# A nanobody against Hydra L-dopachrome isomerase

Let's begin with the surface our nanobody covers: a patch of loops and the end of a helix on L-dopachrome isomerase from Hydra vulgaris. Every structure and outcome you'll see is computed, so each verdict on binding is a prediction from a modelled interface.

Here is the target: MPCLRIETNVSKESFNQEKMANELLEAIAKSMGKPIEYCMVVIVPDTLIFTGVDKTGKLPSVNASLMSIGCLGLKENKKLVAVLYPIIQKYLGVNEGLCYIQFKDVPSKDLSYKNMTFHDILG

And our starting nanobody: QVQLVESGGALVQPGGSLRLSCAASGFTVRLYLMRWYRQAPGKEREWVAGMLPTTGKTSYEDSVKGRFTISRDDARNTVYLQMNSLKPEDTAVYYCNVLTVRSYWGQGTQVTVSS

Predicted starting complex, target first:
Amino acid sequence: MPCLRIETNVSKESFNQEKMANELLEAIAKSMGKPIEYCMVVIVPDTLIFTGVDKTGKLPSVNASLMSIGCLGLKENKKLVAVLYPIIQKYLGVNEGLCYIQFKDVPSKDLSYKNMTFHDILG
Amino acid sequence: QVQLVESGGALVQPGGSLRLSCAASGFTVRLYLMRWYRQAPGKEREWVAGMLPTTGKTSYEDSVKGRFTISRDDARNTVYLQMNSLKPEDTAVYYCNVLTVRSYWGQGTQVTVSS
Repeated sequence: MPCLRIETNVSKESFNQEKMANELLEAIAKSMGKPIEYCMVVIVPDTLIFTGVDKTGKLPSVNASLMSIGCLGLKENKKLVAVLYPIIQKYLGVNEGLCYIQFKDVPSKDLSYKNMTFHDILG
Repeated sequence: QVQLVESGGALVQPGGSLRLSCAASGFTVRLYLMRWYRQAPGKEREWVAGMLPTTGKTSYEDSVKGRFTISRDDARNTVYLQMNSLKPEDTAVYYCNVLTVRSYWGQGTQVTVSS
């Protein structure tokens, strides 16, 4: 159950969120070998982001997380980086050094869906 | 204040070449996504080429790949579009664009490819 959340200081009027979200959904499903109907993308534009290299918040920046039950690890995450950064940069124009992606592998007991935990669904 | 000024648009014959320039002020072109768009009469503005910040990695719309090249001169704070093997279909107003945390546009420069 992959869920990608992207927070950015880029204004919502400056890029096509729908196109970006659909490209990201396809990339996640393909890279992780998951049915696309189990994938989610959340884009949060117009967010204040400050970094040590941009104390004014004027450079395009991204704080992102990809949460999943399994299908994450050093090798898998490197593959995801190779497909996610180009899409994020295409739409948001962010420098690689201002784009963080956290990968979070969660136990099935810690995620719910359809009013139950994934522990109940996945056994 | 962010400003983009395009120049270099002209009338050329099919198969010809042009180089467009985009002089930027109010920001450093190396730090932002720089793009070229074009708009033919009666059509929507379409993306043509882009250059990522810092690395300068380029990308192109399929119909211009191998014919058009985007480049950047950081010392002059200027972005270029080299257009080779021009076709009548390339006739359009060409716009320079920067994406900071918001999008800014130049005034455009007319390119006409005609026999």

We number sequentially along each chain, without an antibody scheme. The binder's CDR1 lies against the target's Leu59, Pro60 and Gly93, CDR2 reaches Gln89 and Asn95, and CDR3 meets Asn9, Ser11, Ser14 and Leu92. Mutations are always in the binder, and each trial is made from, and compared with, the best design so far.

## Y32S+P53Q+T100S

Tyr32 rests on the target's Leu59 and Pro60, Pro53 meets its Gly93 and Asn95, and Thr100 grazes its Val10 and Pro60. Apply these mutations, and predicted binding drops sharply. No reliable pose emerges, perhaps because serine cannot replace a ring on that nonpolar patch.

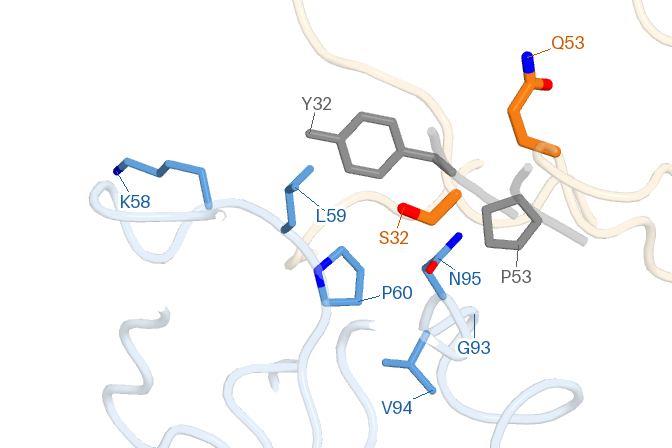
Y32S+P53Q near the target's Leu59, Pro60 and Asn95, with old side chains gray, new ones orange and target residues blue. Each close-up shows one of several predicted models, with close polar atoms joined by dashes; the description keeps to bonds found in a majority of the models.

## L31Y+Y32A+T100Y

Leu31 shares the target's Leu59 with Tyr32, while Thr100 sits at the edge of its Pro60. With these changes, modelled affinity falls steeply. The binder has no dependable placement; new rings nearby apparently cannot make up for the one removed.

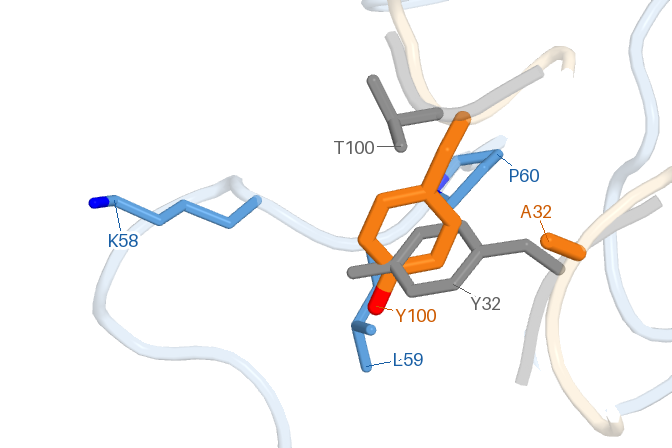
T100Y+Y32A beside the target's Lys58, Leu59 and Pro60.

## Y32S+L52M+P53R

Alongside Tyr32 and Pro53, we change Leu52, which leans on the target's Gln89. This variant's predicted binding is far weaker. Its pose is uncertain, and losing either the aromatic ring or proline's rigidity could be responsible.

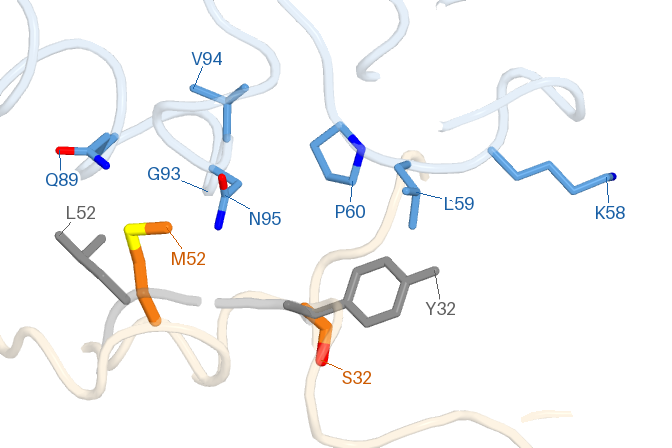
L52M+Y32S with the target's Leu59, Pro60 and Gln89.

## Y32F+L33A+T54G

Tyr32 covers the target's Leu59 and Pro60, Leu33 touches its Gly93, and Thr54 hydrogen-bonds to its Asn95. The computed verdict is neutral, so we carry nothing forward. Phe32 and Ala33 keep their contacts, while Gly54 only brushes Asn95. Tyrosine's hydroxyl and that hydrogen bond both look dispensable.

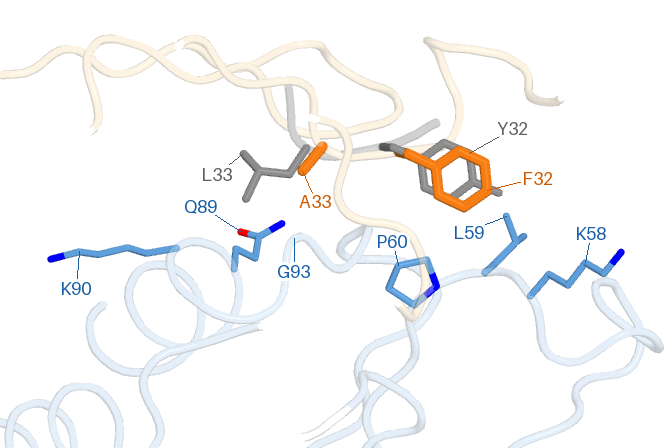
Y32F+L33A near the target's Leu59, Pro60 and Gly93.

## L31R+L33T+P53Y

Leu31 sits on the target's Leu59, and Leu33 and Pro53 share its Gly93. In this model, the mutations leave the binder worse at binding.

Yet look at the gains. Tyr53 spreads across the target's Leu59, Pro60, Val94, Asn95 and Leu98, Thr33 hydrogen-bonds to its Gly93 backbone, and the binder's Lys57 forms a salt bridge with its Glu96. Meanwhile Arg31 scarcely reaches Leu59, Tyr32 loses Pro60, and Thr54 loses its hydrogen bond. The new ring may be displacing more useful contacts.

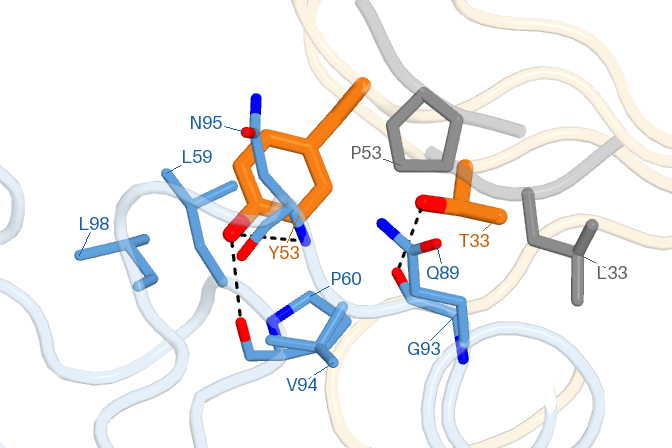
P53Y+L33T among the target's Pro60, Gly93, Val94 and Asn95.

## L33Y+T100S+R102W

Leu33 contacts the target's Gly93, Thr100 skims its Val10 and Pro60, and Arg102 skims its Ser11 and Ser14. My word for the prediction is worse, and by a lot. No convincing complex forms; the added rings may crowd the interface.

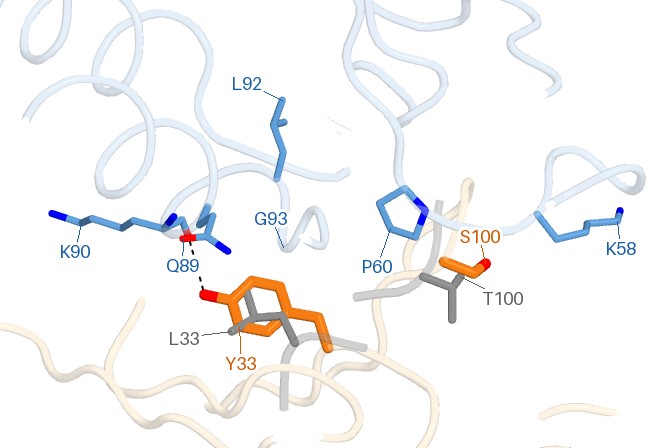
L33Y+T100S near the target's Pro60, Leu92 and Gly93.

## Y32R+L33F+V101A

Besides Tyr32 and Leu33 in CDR1, we change Val101, which touches the target's Asn9 and pairs backbone to backbone with its Ser11. Make these mutations, and expected binding plunges. The pose is unresolved, plausibly because arginine suits the Leu59 patch poorly and alanine offers less packing.

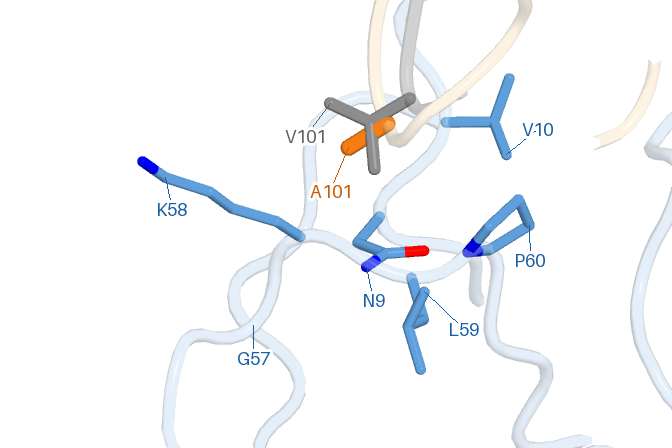
V101A beside the target's Asn9, Val10 and Lys58.

## R30S+T54G+R102K

Arg30 has no lasting target contact, Thr54 hydrogen-bonds to the target's Asn95, and Arg102 grazes its Ser11 and Ser14. With these mutations, predicted affinity rises, and this becomes the best design so far.

Ser30 still has no steady partner, Gly54 gives up the hydrogen bond, and Lys102 remains peripheral. The contacts don't explain the gain, and we can't credit any single mutation.

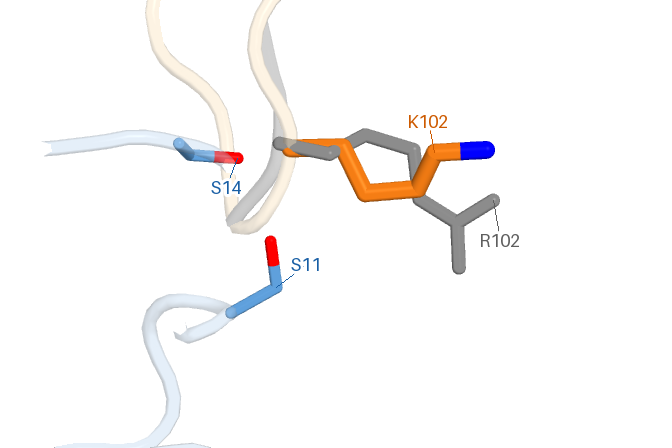
R102K next to the target's Ser11 and Ser14.

## L33V+G54P+S103I

Leu33 meets the target's Gly93, Gly54 brushes its Asn95, and Ser103 lies against its Ser14 with a backbone hydrogen bond. Here modelled binding is much weaker than for the best design so far. There's no trustworthy pose; proline may strain CDR2, or isoleucine may fit badly beside Ser14.

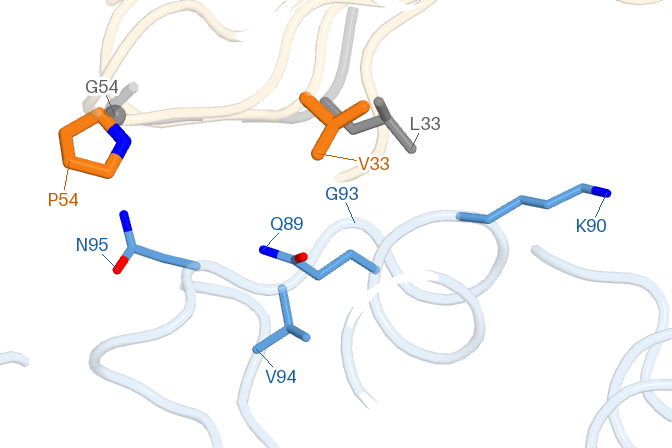
L33V+G54P near the target's Gly93, Val94 and Asn95.

## S30R+L31I+G54Y

Ser30 has no regular partner, Leu31 rests on the target's Leu59, and Gly54 just reaches its Asn95. We'd label this set as lowering predicted affinity. The restored Arg30 stays uninvolved, and Ile31 nearly loses Leu59. Tyr54 settles against Asn95, but the binder's Pro53 lets go of Gly93 and Asn95, possibly a poor trade.

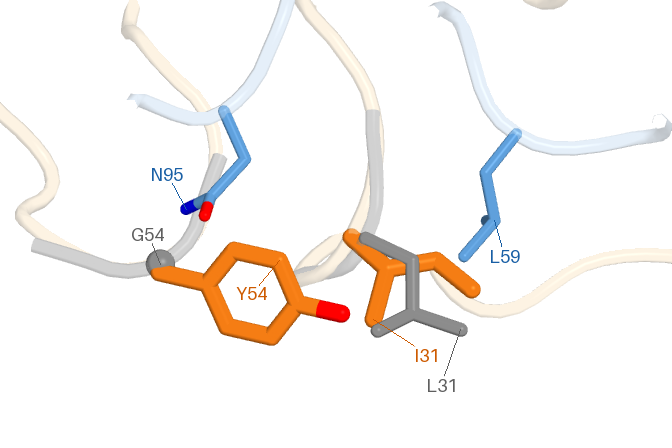
G54Y+L31I with the target's Leu59 and Asn95.

## Y32S+L52Y+S103D

Tyr32 covers the target's Leu59 and Pro60, Leu52 its Gln89, and Ser103 its Ser14. In the model, these mutations leave a far poorer binder. It finds no firm orientation, again consistent with needing the ring at 32.

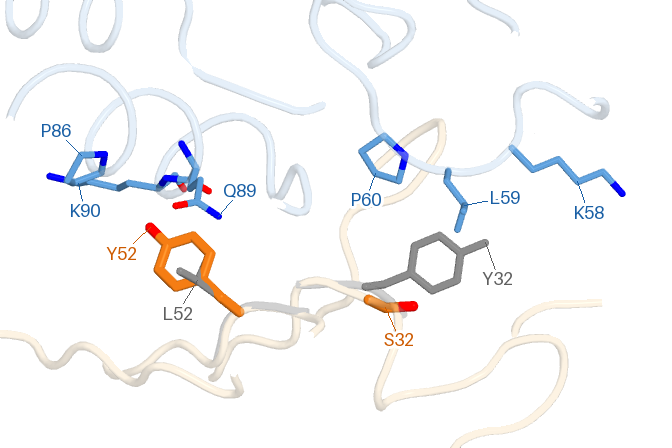
Y32S+L52Y, laid onto the earlier design's pose, near the target's Leu59, Pro60 and Gln89.

## Y32I+R35S+V101Y

Tyr32 and Val101 hold the target's Leu59–Pro60 and Asn9–Ser11 stretches, while Arg35 lightly touches its Ser14 and Lys90. Summed up, the prediction is much worse. With no settled pose, we can only suspect that isoleucine lacks the flat face wanted at 32, or tyrosine overfills 101.

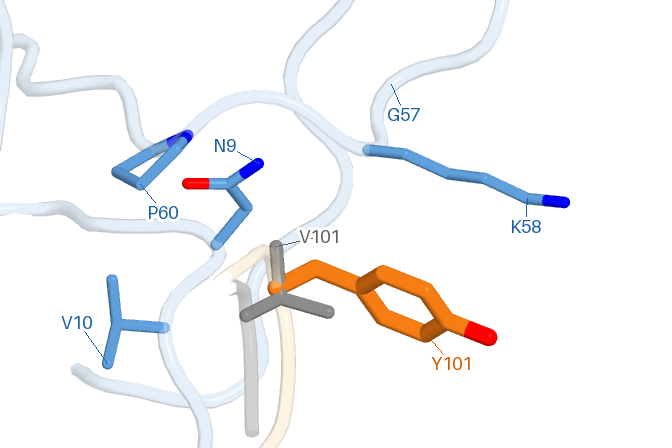
V101Y among the target's Asn9, Val10, Lys58 and Pro60.

## Y32W+G54L+S103N

Tyr32 lies on the target's Leu59 and Pro60, Gly54 near its Asn95, and Ser103 against its Ser14. Apply this set, and computed binding goes far down. No clear pose survives. Tryptophan is aromatic, but all three replacements are larger, so crowding is plausible.

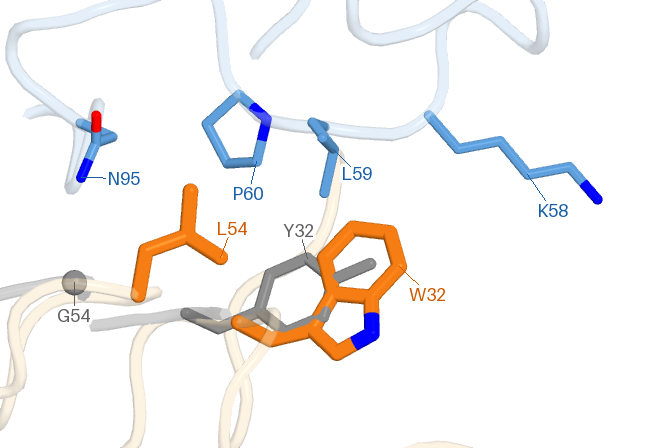
Y32W+G54L near the target's Leu59, Pro60 and Asn95.

## P53Q+L99T+S103K

Pro53 touches the target's Gly93 and Asn95, Leu99 nestles against its Val10 and Leu92, and Ser103 meets its Ser14. With these introduced, expected affinity falls heavily. The placement is unreliable; among other possibilities, a small polar threonine may leave those hydrophobic residues poorly covered.

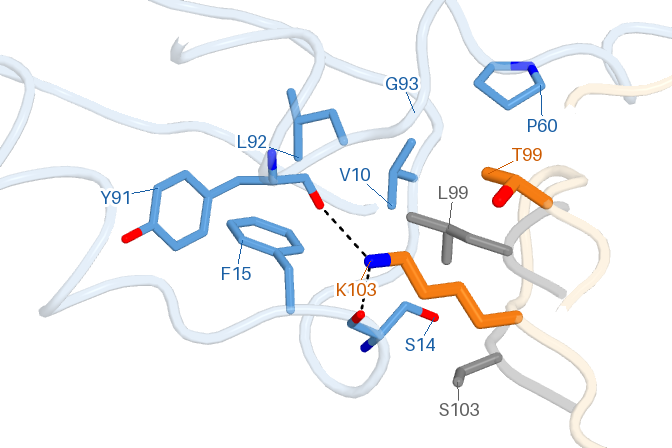
L99T+S103K with the target's Val10, Ser14 and Leu92.

## Y32F+L52V+V101I

Tyr32 rests on the target's Leu59 and Pro60, Leu52 on its Gln89, and Val101 on its Asn9, with backbone pairing to Ser11. This variant's predicted binding is stronger, making it the new best design so far.

Phe32 and Val52 keep their partners. Ile101 retains the backbone pairing, drops another hydrogen bond to Ser11, and adds the target's Lys58. Elsewhere, Arg35 hydrogen-bonds to the target's Ser14 backbone and Ser59 meets its Lys90, while Pro53 stops packing against Asn95 and Ser103 against Ser14. Isoleucine's extra carbon may improve the fit, though nothing isolates it.

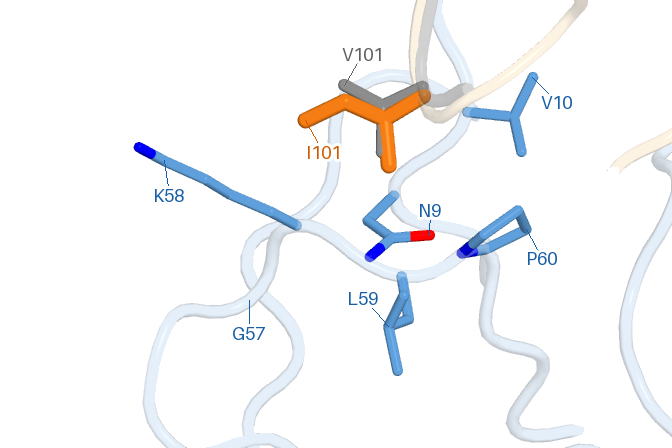
V101I beside the target's Asn9, Val10 and Lys58.

## L33V+S59P+I101V

Leu33 contacts the target's Gly93, Ser59 its Lys90, and Ile101 its Asn9, Ser11 and Lys58. The computed label is strongly affinity-reducing. No credible pose remains. Since valine served at 101 earlier, suspicion falls more on branching at 33 or proline at 59.

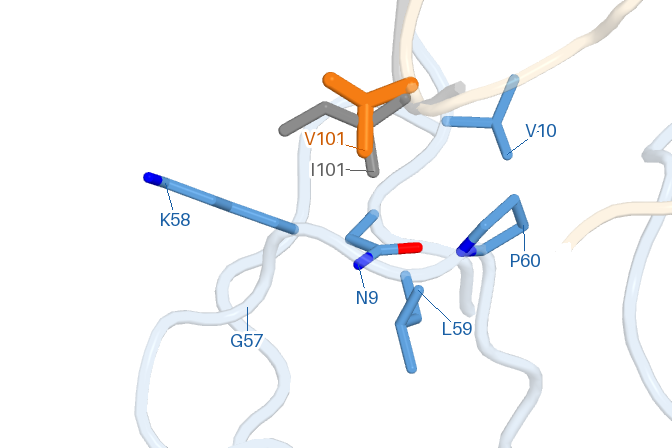
I101V near the target's Asn9, Val10 and Lys58.

## R35K+S59P+T100Y

Arg35 hydrogen-bonds to the target's Ser14 backbone, Ser59 touches its Lys90, and Thr100 skims its Val10, Lys58 and Pro60. In this model, the binder comes out much worse at binding. Its pose is undetermined. Proline may again distort the backbone, though shorter lysine or bulky tyrosine could also matter.

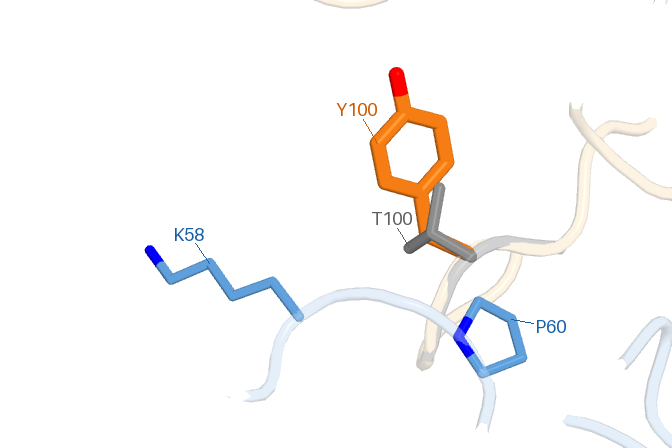
T100Y beside the target's Lys58 and Pro60.

## What this target wants

The best design overall carries R30S+Y32F+L52V+T54G+V101I+R102K. It is predicted to bind far better than the start, with moderate confidence in its interface.

Its sequence is: QVQLVESGGALVQPGGSLRLSCAASGFTVSLFLMRWYRQAPGKEREWVAGMVPGTGKTSYEDSVKGRFTISRDDARNTVYLQMNSLKPEDTAVYYCNVLTIKSYWGQGTQVTVSS

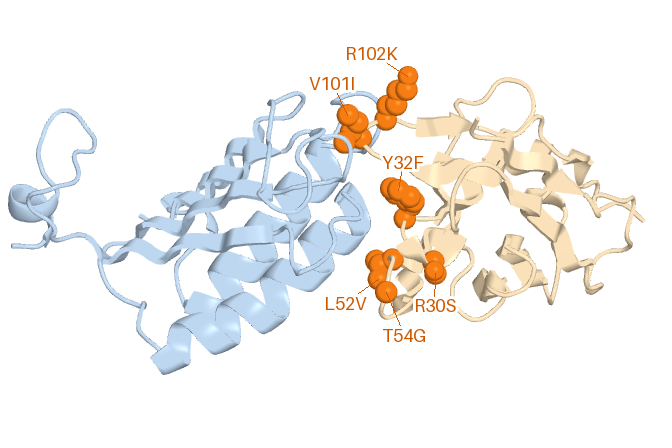
The final complex, with the target pale blue, the binder pale orange and side chains that differ from the start as orange spheres.

So what do the predictions favor? They favor phenylalanine or tyrosine at binder position 32, over the target's Leu59 and Pro60. In CDR3, they favor Leu99 against the target's Val10 and Leu92, and isoleucine or valine at 101, its backbone paired with the target's Ser11.

Along the helix end, they favor modest nonpolar side chains: Leu33 and Pro53 on the target's Gly93, and valine or leucine at 52 on its Gln89. The binder's Trp47 and Ser59 cover the target's Lys90, and Arg35 supplies a hydrogen bond to its Ser14.

The predictions argue against other side chains tried at 32, proline at 59, added bulk at 53, 54 or 103, and replacing Thr100. Because mutations came in groups, these warnings remain inferences. The modelled designs that do best preserve the core packing and change it conservatively.